User: My target is cytidine deaminase from Sphingomonadales: MREVAGRVLLDAAREAAVHAHAPYSRFGVGAAVLLTDGQIVTGTNLENASYGLSLCAETVALATANAQGHFREIVAIGVIGGALGKDGSLGGSALVTPCGRCRQIINEAVQLGGRDIDIYCGSADGDDFAHFRASELLPHAFGPADLGIR
My starting design is a 94-residue minibinder: DEESKFKELIDILKELIKKSDDEEEKIFLRLLKNVIKKNLNKGDDDGGVKVVVRILRAFIKDMDDDKGFDWDDFKNPEEIIEKFIEVLEELLDR

Backbone model:
């Protein structure tokens, strides 16, 4: 099941990444979240001229899922990043893992959904991927439970 | 004929979802069903069929090393889909 879910999510993330808005870094990222009903919601990085306003692909995907009423239904996330070519394609062999800010946002979904979240990290050029659980990437996380929210 | 095989596949997946008592399995089967439906609806049948075949190959590989199928021996998508339907029908009859 992990092999298939990882491939499907990373393919969706790669497809989405052609729409990345990353003119300042020229590094595009796509993300895809899997919902409990089997739907996939995607996101891309959305850079801003004021760099602090830039949004990560994972954040955009999770925010979109929330806007559709599904924030408690997140099962897994696929992430792919790489150097943007002229045609929007990604290049490179490096695996992209979520940044610390996105790990915190993913933890919010973990606690509110009541399930750990699988995270698949692929390279732009390859078919291989790494798998993590959200709890492995951000152990002992601060979250809704610490504030009495369920 | 490919279209009719995809419809058969979707119906089998619906039945497997109903029969499953494993929540992770249900979510996965829903994902697979939705991916197949999405690619049938794109209107680019050749590209959508290739995506589905790639996913079906990964599914079979992930399920069972012992079945001895070499999916690279099948020459066309229709044969691959028929074999996958056979596998799912066996699961449904369990």
């Amino acid at each position: 099941m992990r092999e298939v879910a990882g491939r499907v999510l990373l393919d969706a993330a790669r497809e989405a990444a052609v729409h990345a808005h990353a003119p300042y870094s020229r590094f595009g990222v796509g993300a895809a979240v899997l919902l409990t009903d089997g739907q996939i919601v995607t996101g891309t990085n959305l850079e801003n001229a004021s760099y602090g306003l830039s949004l990560c692909a994972e954040t955009v995907a999770l925010a979109t899922a929330n806007a559709q009423g599904h924030f408690r239904e997140i099962v897994a996330i696929g992430v792919i990043g790489g150097a943007l070519g002229k045609d929007g394609s990604l290049g490179g062999s490096a695996l992209v893992t979520p940044c610390g800010r996105c790990r915190q946002i993913i933890n919010e979904a973990v606690q509110l959904g009541g399930r750990d979240i699988d995270i698949y990290c692929g390279s732009a050029d390859g078919d291989d991927f790494a798998h993590f659980r959200a709890s492995e990437l951000l152990p002992h996380a601060f979250g809704p439970a610490d504030l009495g929210i369920r | 004929d490919e279209e009719s095989k995809f419809k058969e596949l979707i119906d089998i997946l619906k039945e497997l979802i109903k029969k499953s008592d494993d929540e992770e399995e249900k979510i996965f089967l829903r994902l697979l069903k939705n991916v197949i439906k999405k690619n049938l609806n794109k209107g680019d049948d050749d590209g959508g069929v290739k995506v589905v075949v790639r996913i079906l190959r990964a599914f079979i590989k992930d399920m069972d090393d012992d079945k001895g199928f070499d999916w690279d021996d099948f020459k066309n998508p229709e044969e691959i889909i028929e074999k996958f339907i056979e596998v799912l029908e066996e699961l449904l009859d369990r």
How does it sit?

Advisor: Its second helix lays Ile27 and Leu31 on a largely hydrophobic patch formed by target Val8, Leu34, Thr36, Ile40 and Val75, while binder Arg30 and Asn34 hydrogen-bond to nearby target backbone. Its third helix meets the target's N-terminal helix. All structures and binding effects here are computed, not measured.

User: What if Arg30 goes to Ile and Leu31 to Tyr?

Advisor: Arg30 hydrogen-bonds to target Thr36's backbone and touches Asp37; Leu31 rests against target Val8, Leu34 and Ile40. Predicted binding is far weaker. No reliable pose emerges, and neither swap can be blamed separately.

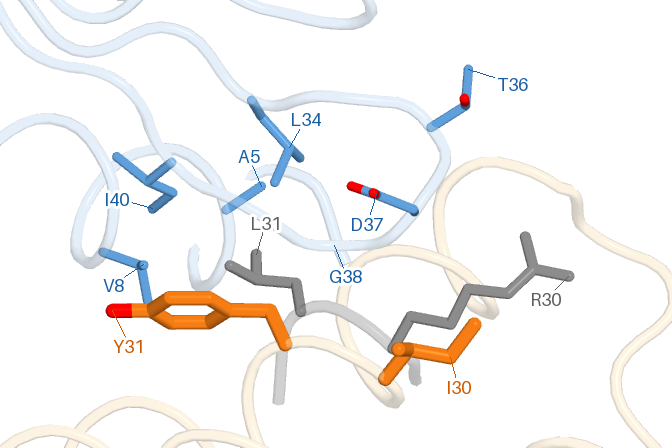
Arg30 to Ile and Leu31 to Tyr, old side chains gray and new orange, with target residues including Val8, Leu34 and Thr36 in blue. In every panel, a dashed line is a polar contact in that particular model; the text follows the consensus of the predictions, so the two can differ.

User: And Arg30 to Gln alone?

Advisor: This replaces the arginine lying against the target's Thr36–Asp37 loop. It brings a predicted loss. The mutant's placement is uncertain, but glutamine may be too short to make the backbone hydrogen bond.

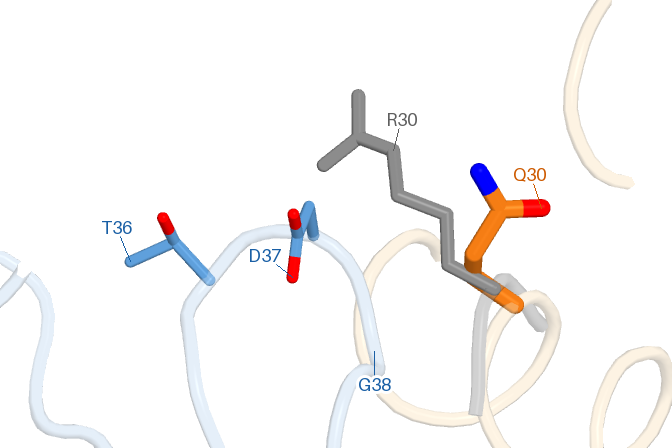
Arg30 to Gln, with target Thr36, Asp37 and Gly38.

User: What about Leu31 to Asp?

Advisor: Leu31 sits among target Val8, Leu34 and Ile40. The predicted loss is large, with no dependable pose. Burying a charge among those hydrophobic side chains is probably costly.

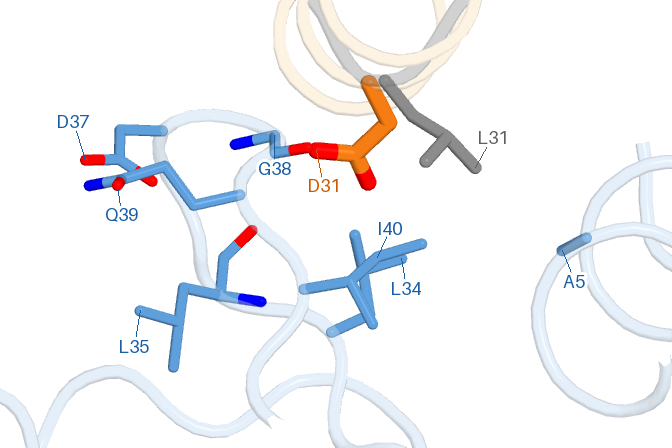
Leu31 to Asp, overlaid on the earlier design's pose, with target Ala5, Leu34 and Ile40.

User: Leu31 to Ser?

Advisor: The same hydrophobic contacts are at stake. Predicted binding is again much weaker, and the pose is unresolved. Serine is uncharged, which suggests that losing leucine's nonpolar bulk is itself damaging.

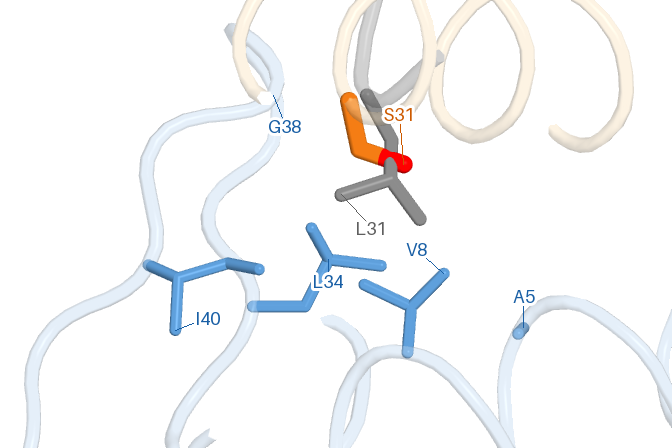
Leu31 to Ser, with target Val8, Leu34 and Ile40.

User: How does Glu24 to Tyr fare?

Advisor: Glu24 only grazes target Met1. Predicted binding is about the same, so the starting design remains the incumbent. Tyrosine reaches target Val75, but this contact apparently adds little.

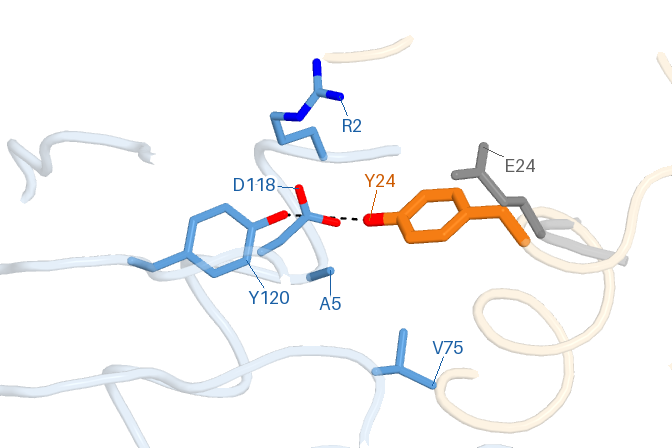
Glu24 to Tyr, with target Arg2, Val75 and Asp118.

User: And Asp62 to Ile?

Advisor: Asp62, on the third helix, hydrogen-bonds to target Met1's backbone. The prediction hardly moves, and the swap is not kept. Isoleucine leans on target Glu3, perhaps offsetting the lost bond.

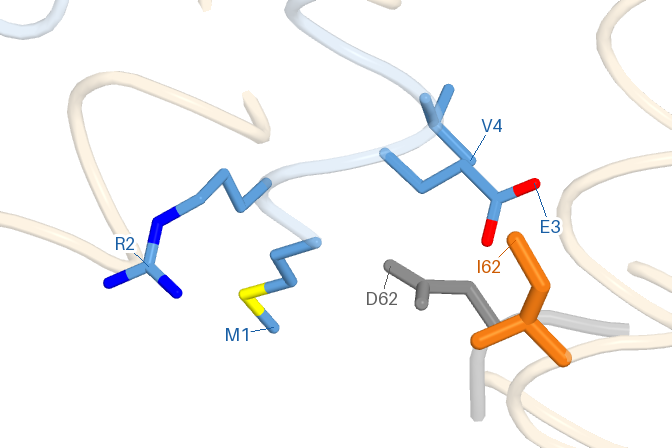
Asp62 to Ile, with target Met1 through Val4.

User: What does Ile27 to Tyr do?

Advisor: Ile27 nestles against target Leu34, Thr36 and Val75. The mutant shows a predicted loss. It cannot be placed with confidence; the aromatic ring may be too bulky for that spot.

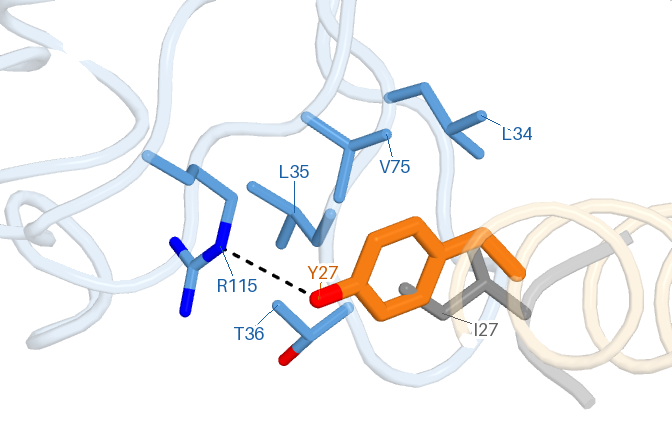
Ile27 to Tyr, with target Leu34, Thr36 and Val75.

User: Phe28 to Val?

Advisor: Phe28, on the second helix, touches target Met1 and Val4. The predicted gain is large, making this mutant the incumbent. Valine keeps both contacts, while binder Val35 now meets target Val8, and binder Arg54 and Ile55 meet target Arg7. The smaller side chain probably lets both helices settle closer.

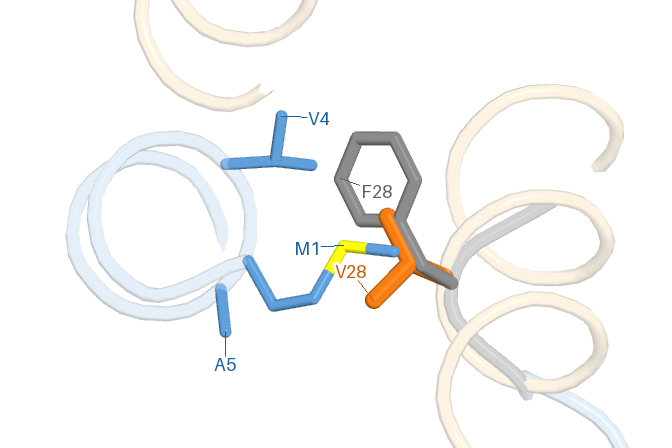
Phe28 to Val, with target Met1, Val4 and Ala5.

User: From there, Glu25 to Leu with Arg30 to Gln?

Advisor: Glu25 lies against target Met1, and Arg30 holds the target's Thr36–Asp37 loop. Predicted binding is weaker than the incumbent's. Leu25 finds no lasting partner, and Gln30 touches Asp37 without the Thr36 hydrogen bond. Binder Leu32 gains target Val4, but binder Ile27 loses target Val75. The missing bond would fit the earlier glutamine result, though either swap could contribute.

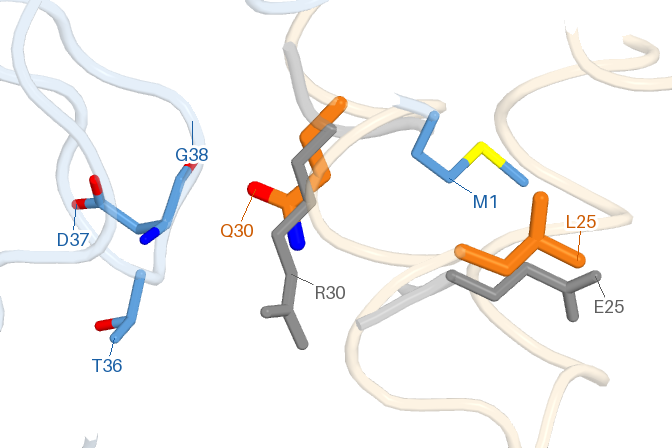
Glu25 to Leu and Arg30 to Gln, with target Met1, Thr36 and Asp37.

User: What about Glu24 to Asp?

Advisor: Glu24 still just brushes target Met1. Predicted binding is essentially unchanged, and the incumbent stays. Aspartate makes no persistent contact, suggesting that the light touch is dispensable.

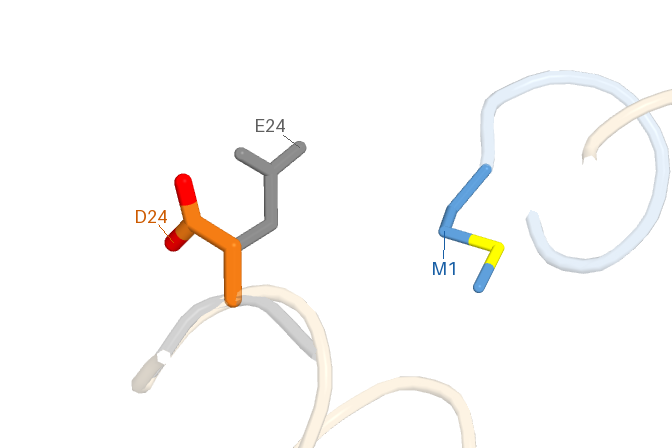
Glu24 to Asp, with target Met1.

User: Ile27 to Val?

Advisor: Ile27 covers target Leu34, Thr36 and Val75. The prediction comes out level, so isoleucine stays. Valine reaches the same residues, and its similar branched shape seems sufficient.

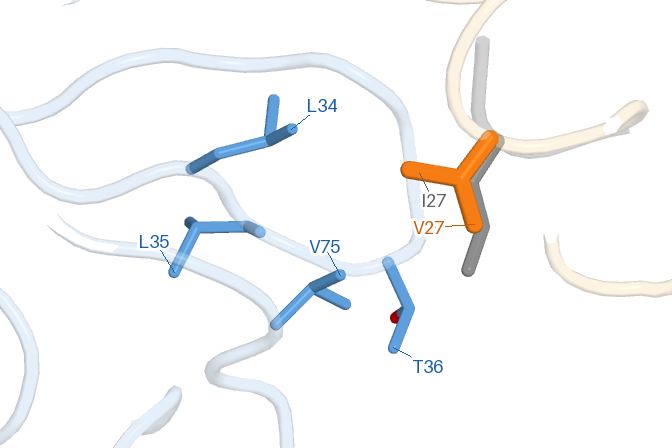
Ile27 to Val, with target Leu34, Thr36 and Val75.

User: How about Asp62 to Asn?

Advisor: In the incumbent, Asp62 hydrogen-bonds to the target backbone from Met1 through Val4 and rests against Met1 and Glu3. The swap gives a predicted loss. Asparagine retains only the packing against Glu3, which binder Ala58 and Lys61 stop touching. Aspartate's charge probably suits the exposed backbone amides at the start of the target helix. That network was less extensive in the starting design, which may explain why isoleucine was tolerated there.

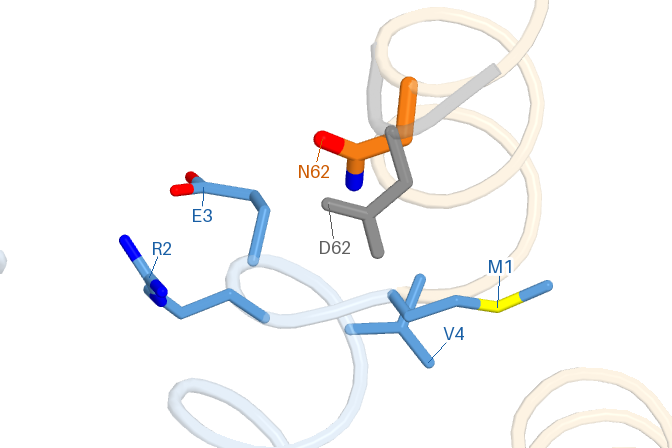
Asp62 to Asn, with target Met1 through Val4.

User: And Glu24 to Ile?

Advisor: Glu24 has only its faint contact with target Met1. Predicted binding is far weaker. Isoleucine holds no stable contact, and binder Val35, Ile55 and Ala58 lose target Val8, Arg7 and Glu3, respectively. Since tyrosine and aspartate are tolerated, local contacts do not explain this.

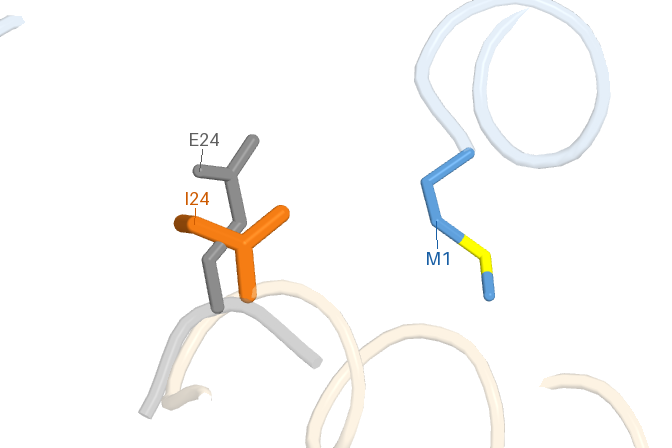
Glu24 to Ile, with target Met1.

User: What about Val51 to Arg with Ile55 to Val?

Advisor: Both lie on the third helix, where Val51 has no regular partner and Ile55 touches target Arg7 and Val8. The pair yields a predicted gain and is carried forward. Val55 keeps only Val8, and Arg51 makes no consistent contact. The contacts leave the gain unexplained, and neither swap can take sole credit.

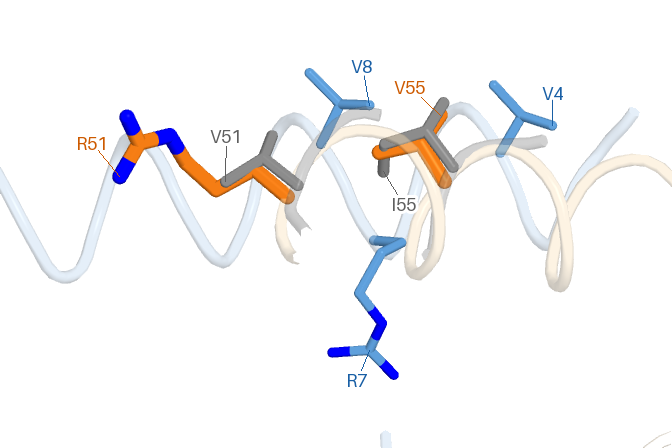
Val51 to Arg and Ile55 to Val, with target Val4, Arg7 and Val8.

User: Ala58 to Gln?

Advisor: Ala58 sits against target Glu3 and Val4. Predicted binding is stronger, and this mutant becomes the incumbent. Glutamine keeps those contacts and adds packing and a hydrogen bond with target Arg7, so its longer polar reach likely helps. Elsewhere, binder Leu31 gains target Ala5, while binder Asp62 nears the like-charged Glu3. Binder Val28 loses target Met1 and Val4, and binder Val35 loses target Val8.

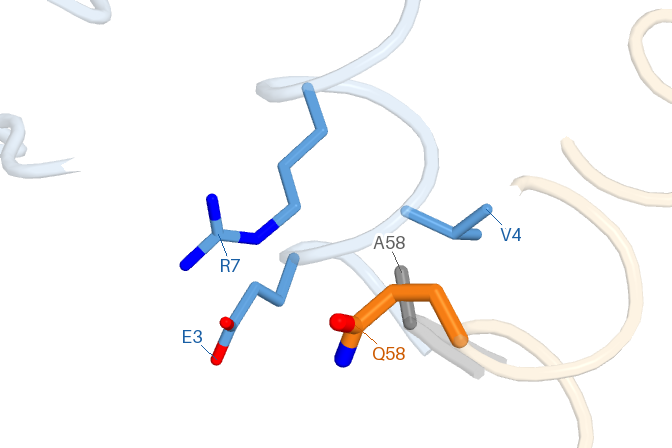
Ala58 to Gln, with target Glu3, Val4 and Arg7.

User: Which design comes out best overall?

Advisor: The one combining Phe28 to Val, Val51 to Arg, Ile55 to Val and Ala58 to Gln, with far stronger predicted binding than the start and a confidently modelled interface: DEESKFKELIDILKELIKKSDDEEEKIVLRLLKNVIKKNLNKGDDDGGVKRVVRVLRQFIKDMDDDKGFDWDDFKNPEEIIEKFIEVLEELLDR

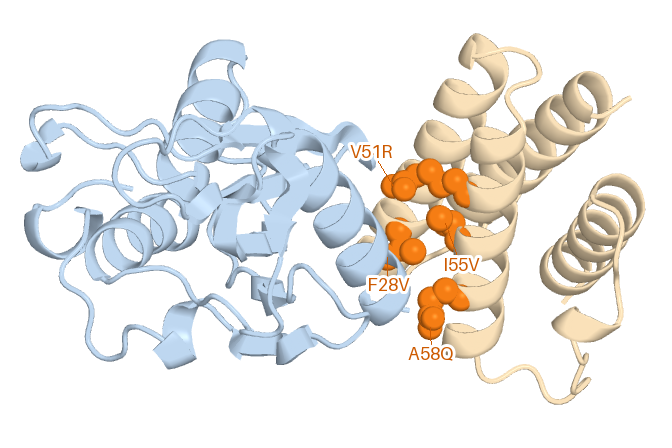
The final complex, target pale blue and binder pale orange, with side chains that differ from the start as orange spheres.

User: So what does this target want from a binder?

Advisor: On the binder's second helix, the predictions favor aliphatic side chains over the hydrophobic patch: leucine at 31, and isoleucine or valine at 27. They prefer valine to phenylalanine at 28, and arginine at 30 to reach the target's loop backbone.

On the third helix, they favor Gln58 against target Arg7, Asp62 at the start of the target helix, and Arg51 together with Val55. In the final model, binder Arg51 and Arg54 form salt bridges with target Glu15 and Asp11, respectively, though no mutant isolates either bridge.

They argue against aspartate or serine at 31, tyrosine at 27, glutamine at 30, asparagine at 62 and isoleucine at 24.